Student: How does a binder hold a site where charged side chains sit right beside greasy ones? The target is a bacterial carboxypeptidase regulatory-like domain-containing protein, and the binder is a nanobody.

Target: MKARHLFLATVPSLMLATSWPRVAAAQSTLVVVSVRDSTGAPVLPSRIDVLGMSIFALGDSLGRVVLSKVPGGRRTLQVRGIGFEDRQVAVDVVGDTLRLAAIVLRRTATARSVRIAVF

Starting nanobody: QVQLVQSGGGLVQAGGSLRLSCAASVRLSSILFMGWYRQAPGKQRELVADIWLGGITFYADSGKGRFTISRDNAKNTVYLQMNRLKPEDTAVYYCHAVLRDDPDDQAWGQGTQVTVSS

Predicted starting complex, target first:
Amino acid sequence: MKARHLFLATVPSLMLATSWPRVAAAQSTLVVVSVRDSTGAPVLPSRIDVLGMSIFALGDSLGRVVLSKVPGGRRTLQVRGIGFEDRQVAVDVVGDTLRLAAIVLRRTATARSVRIAVF
Amino acid sequence: QVQLVQSGGGLVQAGGSLRLSCAASVRLSSILFMGWYRQAPGKQRELVADIWLGGITFYADSGKGRFTISRDNAKNTVYLQMNRLKPEDTAVYYCHAVLRDDPDDQAWGQGTQVTVSS
Repeated sequence: MKARHLFLATVPSLMLATSWPRVAAAQSTLVVVSVRDSTGAPVLPSRIDVLGMSIFALGDSLGRVVLSKVPGGRRTLQVRGIGFEDRQVAVDVVGDTLRLAAIVLRRTATARSVRIAVF
Repeated sequence: QVQLVQSGGGLVQAGGSLRLSCAASVRLSSILFMGWYRQAPGKQRELVADIWLGGITFYADSGKGRFTISRDNAKNTVYLQMNRLKPEDTAVYYCHAVLRDDPDDQAWGQGTQVTVSS
């Protein structure tokens, strides 16, 4: 586990005054974010993966994605939607719940080219 | 329940190639995502590559340019072609699938060992 930080610990005769508390082994954060297109509409379906791990989540009917138990620290999110260009977003994961600004994806040129061929 | 049966894998020298296969018990049109994770000793399981319904592919940086994911709908099978293998690619590879109609309905393959000797 990467997320490590420090708390005050105690000394036996000064047990209550130890300057070094037990450091938490890992932080487990809920990461909440919406995936939208350029018009603000939800991207459906959508998926976010935490790179380097096996943590992922799918977007709900409103385009909201909730990643559970994300370890603290710097993470890279791979954001994908069918018909959209994928996007990597770097985040600093801290706290119990991290609410991110909406992630906007652009439609792929291939998906648009197939429809445009009519006229 | 969706079942995933993996085949392929084994021991290969660095620079060699392997093809992993994952056969699904349902038609691939029922699967939203299908692909591979890997787990090396002492490391977390990580996404390697996947293919979405409709054919869009993703590759993690570790295998980009060397790995190719493909599918054969008639055989309900997804393949991972791994070329120019490195000792760092040594891991157990797990096939994974998420169903289209119920994203909570997921399946994992049994795992296959890939060992790349230097």

Tutor: The site's strands and loops mix arginines and aspartates with leucine, isoleucine and phenylalanine. Covering nonpolar groups usually helps, but covering a charge is costly unless it finds a partner. All structures and outcomes here are computed predictions, not measurements.

Each round changes one nanobody residue in the parent sequence, the best design so far. Numbering runs sequentially along each chain, without an antibody scheme.

Student: In CDR1, Leu32 has no lasting contact with the target. What does changing leucine 32 to valine do to affinity?

Tutor: It reduces predicted affinity, and the variant has no reliable docked position. Contacts don't explain this; perhaps leucine helps shape its loop.

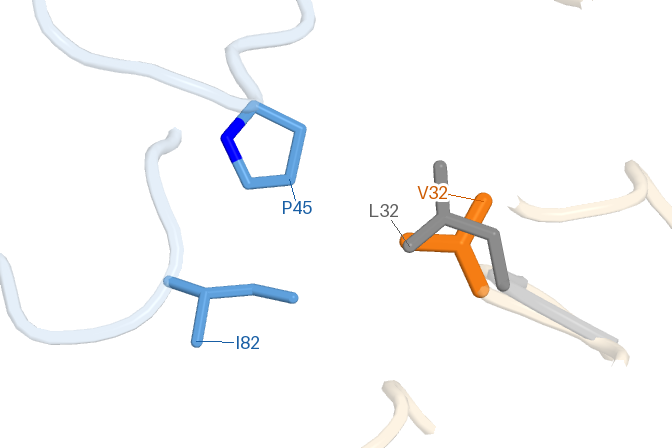
Leucine 32 to valine near target Pro45 and Ile82, with the old side chain gray, the new one orange and target residues blue. The close-ups each come from a single predicted structure, whose polar contacts are dashed; a bond that most other predictions lack is treated as absent in the text.

Student: Pro103 in CDR3 rests on the target's Leu58. Does proline 103 to leucine lose or gain affinity?

Tutor: Neither, in the prediction, so the parent sequence stays. Leucine touches the same residue, suggesting that either nonpolar side chain serves.

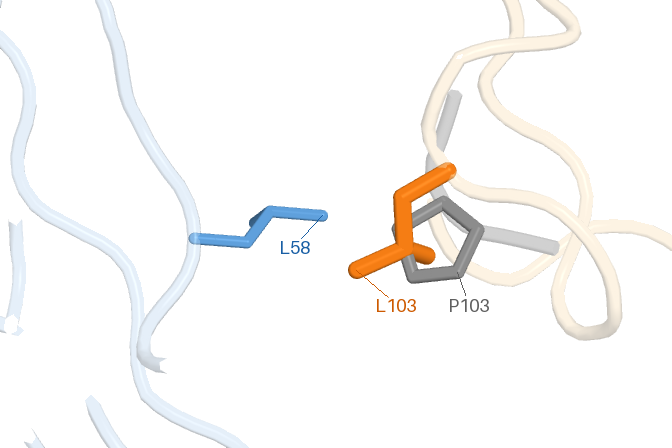
Proline 103 to leucine, with target Leu58.

Student: Asp50 in CDR2 forms a salt bridge with the target's Arg80. Tell me if aspartate 50 to tyrosine compromises binding.

Tutor: Yes, predicted binding suffers severely, and no dependable complex emerges. Tyrosine probably deprives the arginine of its countercharge, and it adds bulk too.

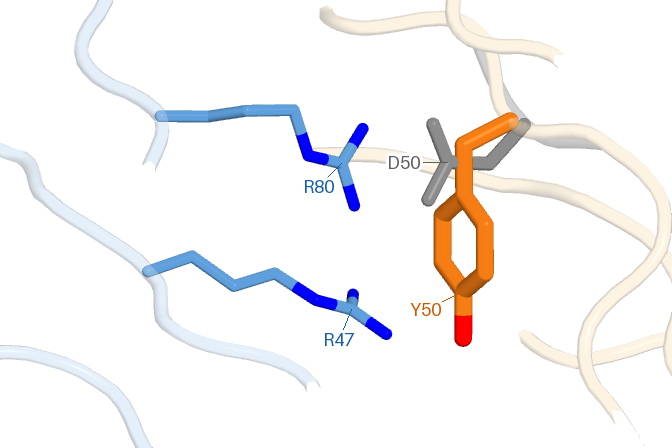
Aspartate 50 to tyrosine, overlaid on the parent complex, with target Arg47 and Arg80.

Student: Gln106 in CDR3 lies against the target's Phe56. True or false: glutamine 106 to aspartate would cost some binding.

Tutor: False; predicted binding is about the same, and we keep glutamine. The shorter aspartate only grazes Phe56, so that contact seems to contribute little.

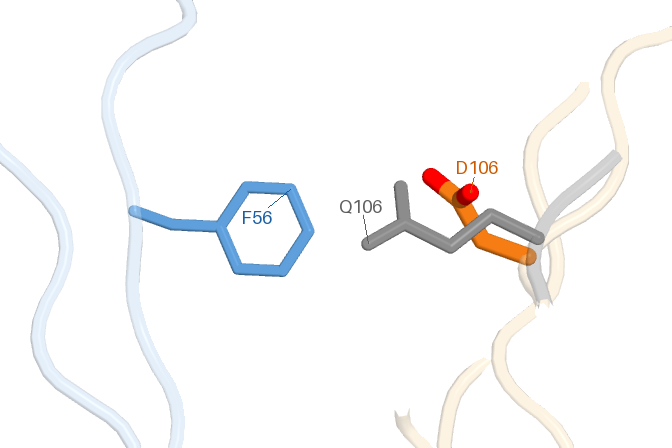
Glutamine 106 to aspartate, with target Phe56.

Student: Trp52 in CDR2 sits against the target's Arg47, Arg80 and Ile82. What does tryptophan 52 to glutamate do to affinity?

Tutor: It sharply reduces predicted affinity and leaves the docking uncertain. An acid might seem suited to arginines, but a broad ring can cover both their flat guanidinium groups and the greasy isoleucine. Glutamate likely cannot replace that surface.

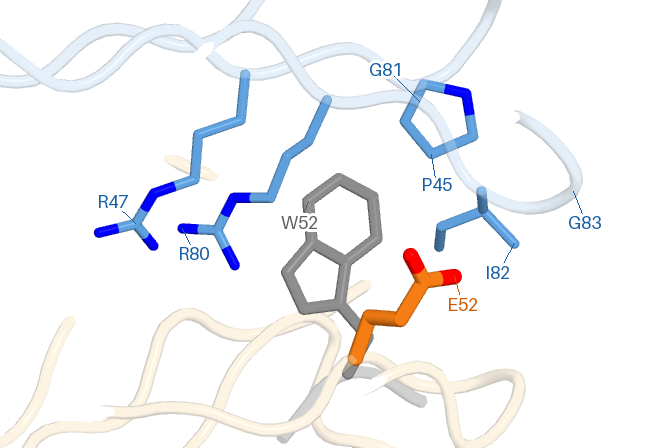
Tryptophan 52 to glutamate, with target residues including Arg47, Arg80 and Ile82.

Student: Phe33 in CDR1 contacts the target's Arg47 and Leu58. Does phenylalanine 33 to methionine lose or gain affinity?

Tutor: It loses a great deal in the prediction, with no convincing placement. Methionine is nonpolar but flexible, so the flat, rigid ring may be what matters.

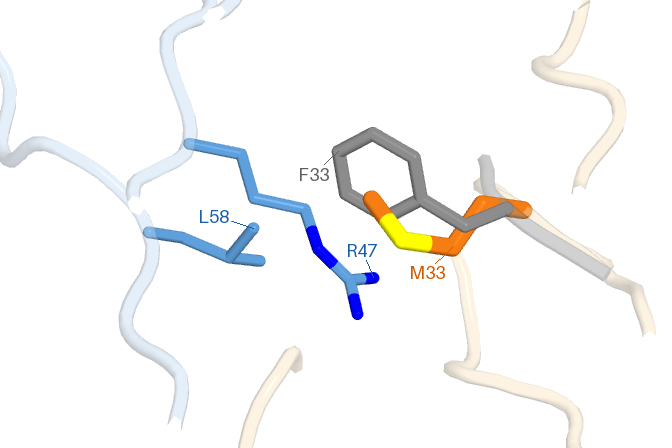
Phenylalanine 33 to methionine, with target Arg47 and Leu58.

Student: Back to Asp50 and its bridge to the target's Arg80. Tell me if aspartate 50 to glycine compromises binding.

Tutor: Yes, it is predicted to be far weaker, without a settled binding mode. Since both a bulky and a tiny replacement do badly, the missing negative charge is the likeliest common cause.

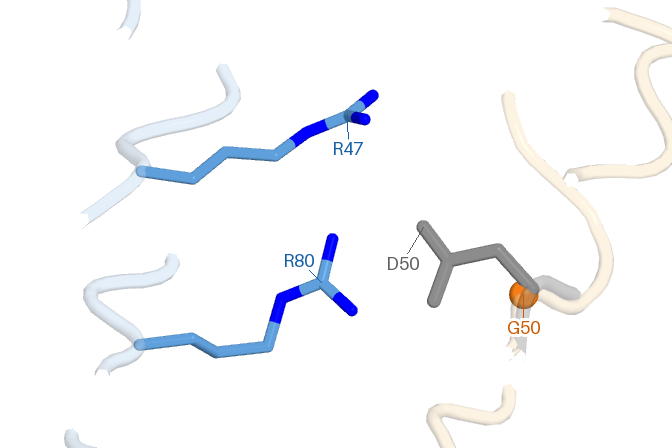
Aspartate 50 to glycine, overlaid on the parent complex, with target Arg47 and Arg80.

Student: Ile56 in CDR2 just brushes the target's Ile82 and Gly83. True or false: isoleucine 56 to arginine would cost some binding.

Tutor: False; it gains predicted binding and becomes the parent sequence. Arginine hydrogen-bonds to the backbone of the target's Phe84, although the nanobody's Trp52 loses contact with target Arg47. A long hydrogen-bond donor apparently uses this loop's backbone in a way isoleucine cannot.

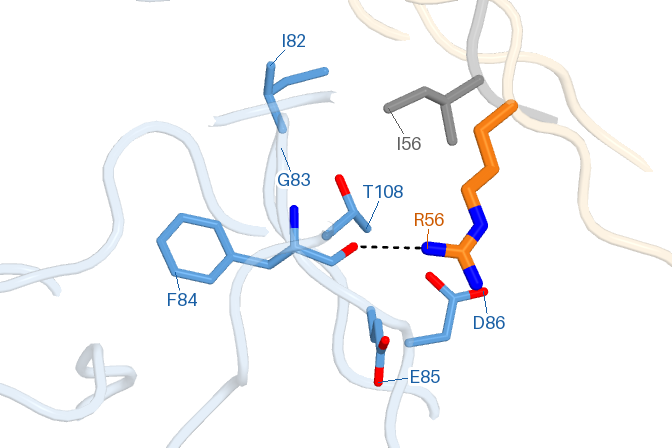
Isoleucine 56 to arginine, with target residues including Ile82, Gly83, Phe84 and Asp86.

Student: The nanobody's Phe58, in CDR2, leans on the target's Leu51, Gln78 and Arg80. What does phenylalanine 58 to proline do to affinity?

Tutor: It greatly reduces predicted affinity, and the complex becomes doubtful. Proline removes the aromatic face and the backbone NH, so it may disturb both the contact and the nanobody's own strand.

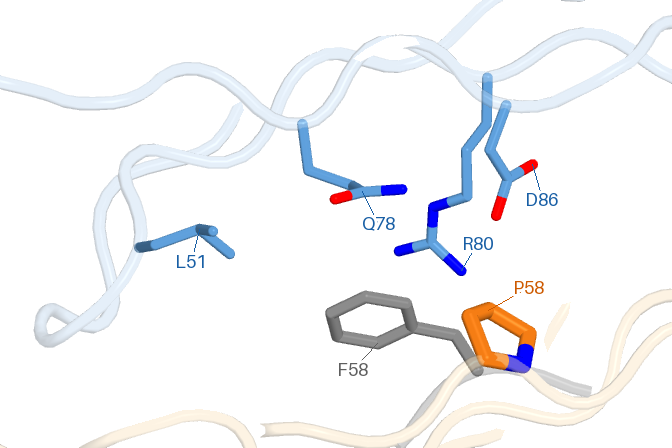
Phenylalanine 58 to proline, overlaid on the parent complex, with target Leu51, Gln78, Arg80 and Asp86.

Student: Leu53 in CDR2 makes no consistent contact with the target. Does leucine 53 to isoleucine lose or gain affinity?

Tutor: It gains predicted affinity, so Ile53 joins Arg56 in the parent sequence. Isoleucine makes no consistent contact either, but other contacts shift. The nanobody's Phe33 reaches target Phe56, its Trp52 regains target Arg47, and its Arg56 hydrogen-bonds to the backbone of target Gly81, while its Leu32 leaves target Pro45. Branching close to the backbone may subtly reposition the loop.

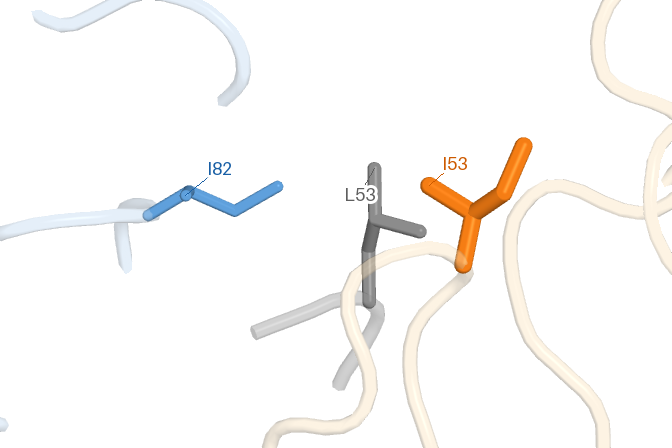
Leucine 53 to isoleucine, with target Ile82.

Student: Phe33 now touches the target's Arg47, Phe56 and Leu58. Tell me if phenylalanine 33 to tyrosine compromises binding.

Tutor: Yes, badly, according to the prediction, which offers no trustworthy docking. The ring survives, so being aromatic is not enough. The added hydroxyl may lack room or a hydrogen-bond partner.

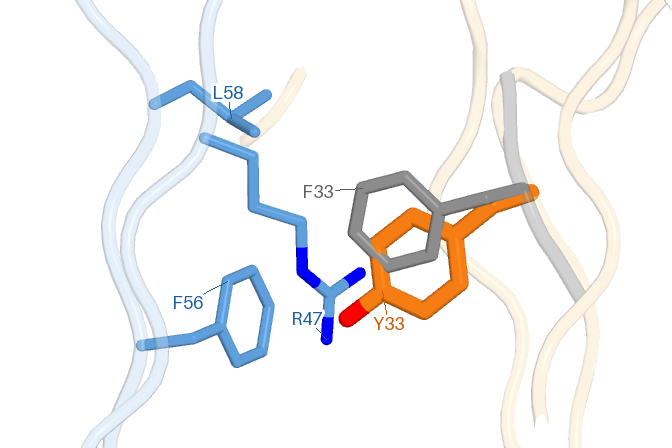
Phenylalanine 33 to tyrosine, overlaid on the parent complex, with target Arg47, Phe56 and Leu58.

Student: With the same contacts at stake, true or false: phenylalanine 33 to valine would cost some binding.

Tutor: True, much of the predicted binding is lost, along with any clear orientation. Valine is probably too short to span those target side chains.

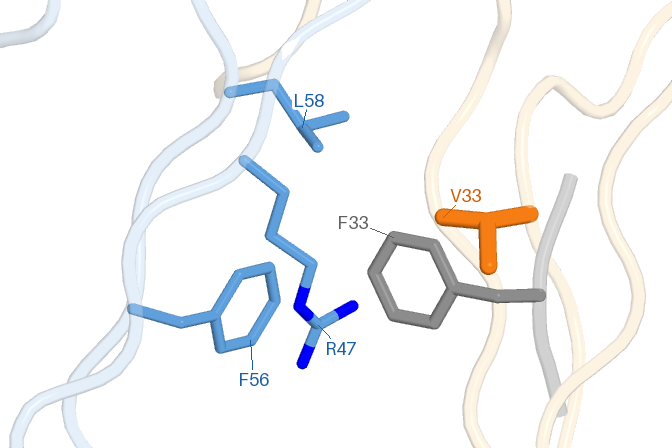
Phenylalanine 33 to valine, with target Arg47, Phe56 and Leu58.

Student: His96 in CDR3 presses against the target's Phe56. What does histidine 96 to phenylalanine do to affinity?

Tutor: It reduces predicted affinity steeply, and the nanobody has no assured position. Pairing phenyl rings sounds attractive, but histidine's smaller size or polar nitrogens may be needed here.

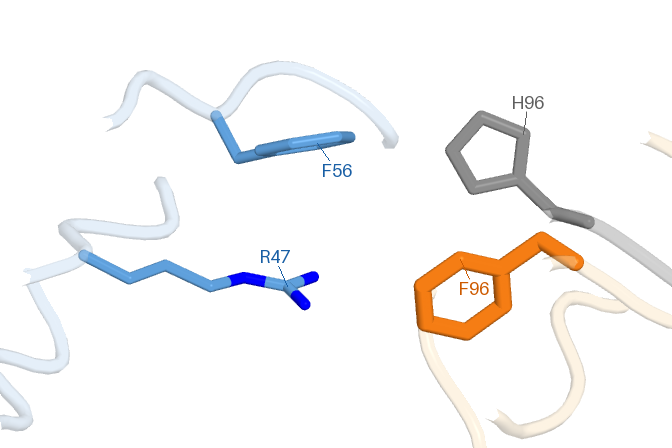
Histidine 96 to phenylalanine, with target Arg47 and Phe56.

Student: Returning to Phe33, against the target's Arg47, Phe56 and Leu58, does phenylalanine 33 to leucine lose or gain affinity?

Tutor: It loses heavily in the prediction, and the arrangement is again unreliable. Taken with methionine, valine and tyrosine, this suggests that the spot selects for phenylalanine's particular shape, beyond mere greasiness.

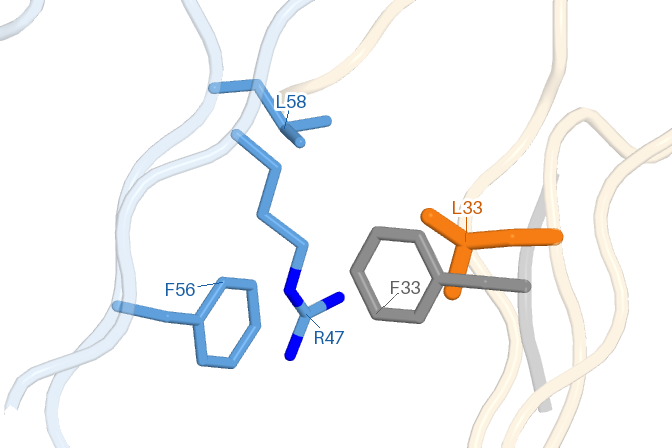
Phenylalanine 33 to leucine, with target Arg47, Phe56 and Leu58.

Student: Consider His96 again, on the target's Phe56. Tell me if histidine 96 to tryptophan compromises binding.

Tutor: Yes, expected binding drops a long way, with no credible complex. Tryptophan offers a ring NH yet fares badly, as phenylalanine does. Both are larger than histidine, which makes crowding a plausible reason.

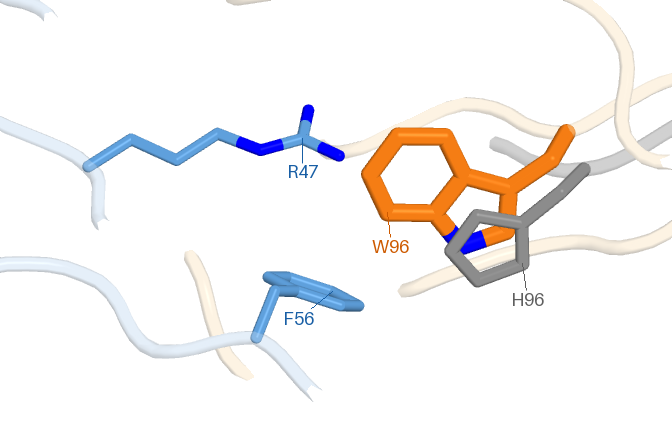
Histidine 96 to tryptophan, with target Arg47 and Phe56.

Student: The nanobody's Phe58 now rests on the target's Gln78 and Arg80. True or false: phenylalanine 58 to tyrosine would cost some binding.

Tutor: True, predicted binding is weaker. Tyrosine keeps those contacts, but the nanobody's Leu47 loses its backbone-to-backbone hydrogen bond with target Met53, and its Arg56 loses the bond to target Gly81. Accommodating the hydroxyl may nudge the nanobody out of alignment.

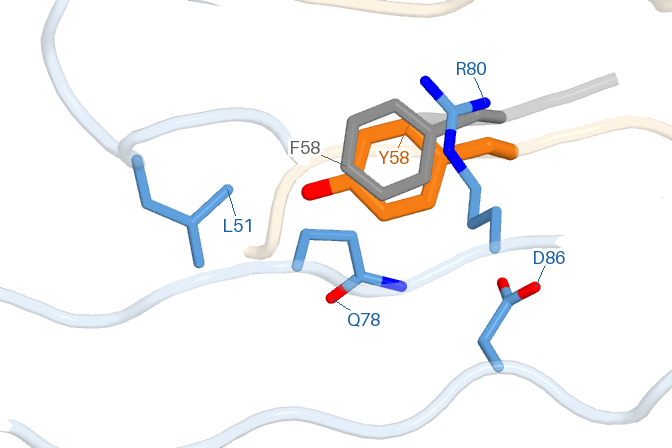
Phenylalanine 58 to tyrosine, with target Leu51, Gln78, Arg80 and Asp86.

Student: Leu32 now only skims the target's Leu58. What does leucine 32 to arginine do to affinity?

Tutor: It reduces predicted affinity drastically, leaving the docking unresolved. So faint a contact hardly explains that. As with valine, the change may unsettle the loop that presents the neighbouring Phe33.

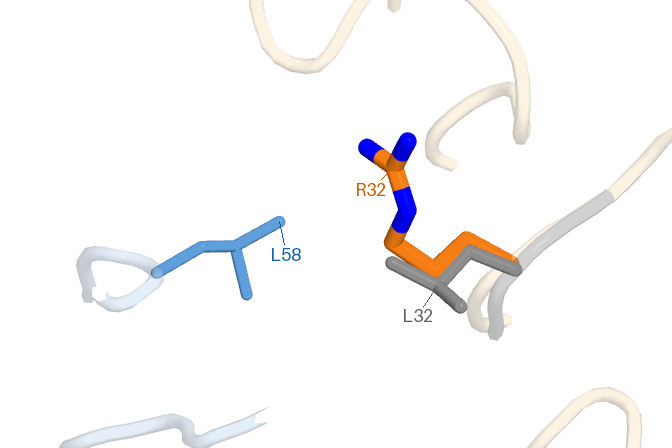
Leucine 32 to arginine, overlaid on the parent complex, with target Leu58.

Student: Take the nanobody's Phe58 again, against the target's Gln78 and Arg80. Does phenylalanine 58 to asparagine lose or gain affinity?

Tutor: It suffers a large predicted loss, with no well-defined complex. A small amide presumably cannot cover those long side chains. Tyrosine, which retains the ring, does less harm than asparagine or proline.

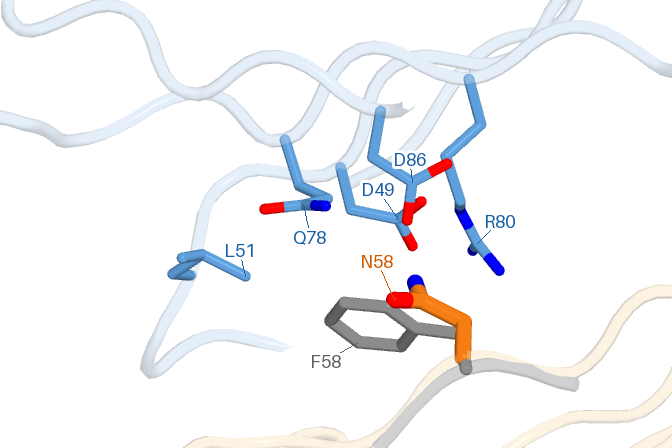
Phenylalanine 58 to asparagine, overlaid on the parent complex, with target residues including Gln78 and Arg80.

Student: Arg56 now hydrogen-bonds to the backbone of the target's Gly81 and Phe84, and forms a salt bridge with its Asp86. Tell me if arginine 56 to lysine compromises binding.

Tutor: It doesn't; it strengthens predicted binding, and lysine enters the parent sequence. The hydrogen bonds and salt bridge all persist, so the contacts don't explain the gain. Lysine's compact charged tip may simply fit the loop better.

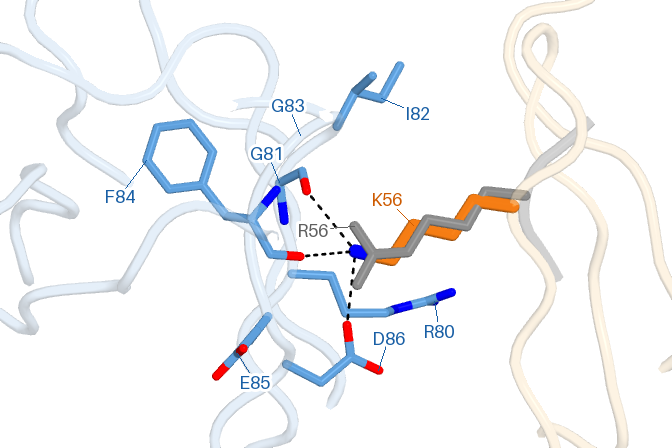
Arginine 56 to lysine, with target residues including Gly81, Phe84 and Asp86.

Student: Which design comes out best overall?

Tutor: The one carrying leucine 53 to isoleucine and isoleucine 56 to lysine. It is predicted to bind far better than the start, although its modelled interface is only moderately certain.

Final nanobody: QVQLVQSGGGLVQAGGSLRLSCAASVRLSSILFMGWYRQAPGKQRELVADIWIGGKTFYADSGKGRFTISRDNAKNTVYLQMNRLKPEDTAVYYCHAVLRDDPDDQAWGQGTQVTVSS

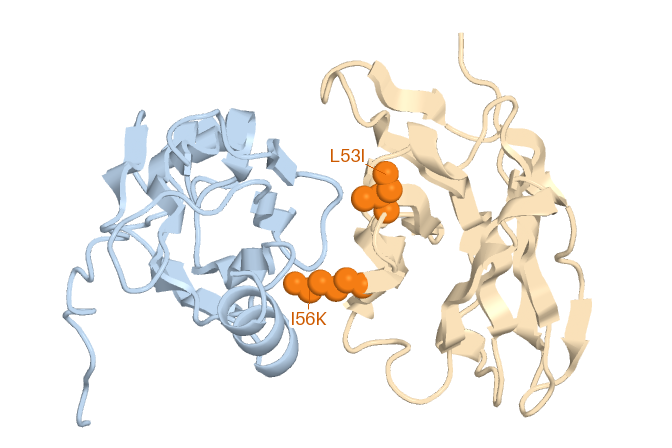
The whole final complex, with the target pale blue, the nanobody pale orange and the changed side chains as orange spheres.

Student: So what does this target want from a binder?

Tutor: The predictions favor an acid flanked by well-fitted rings. In the final model, the nanobody's Asp50 pairs with the target's Arg47 and Arg80, and its Trp52 covers those arginines and Ile82. Phenylalanine is preferred at binder position 33, against target Arg47, Phe56 and Leu58, and at binder position 58, against target Gln78 and Arg80. The small ring of His96 suits the target's Phe56.

They also favor a positive hydrogen-bond donor at binder position 56, lysine over arginine, for the target's Gly81 and Phe84 backbone and its Asp86. Leucine at binder position 32 and isoleucine at 53 seem to help indirectly, while 103 and 106 tolerate the changes tried. The nanobody's framework Tyr37, Arg45 and Leu47 add hydrogen bonds, though their importance is untested.

The predictions argue against removing the binder's acid at 50, giving up its rings at 33, 52 or 58, adding a hydroxyl to either of those phenylalanines, or enlarging the ring at 96.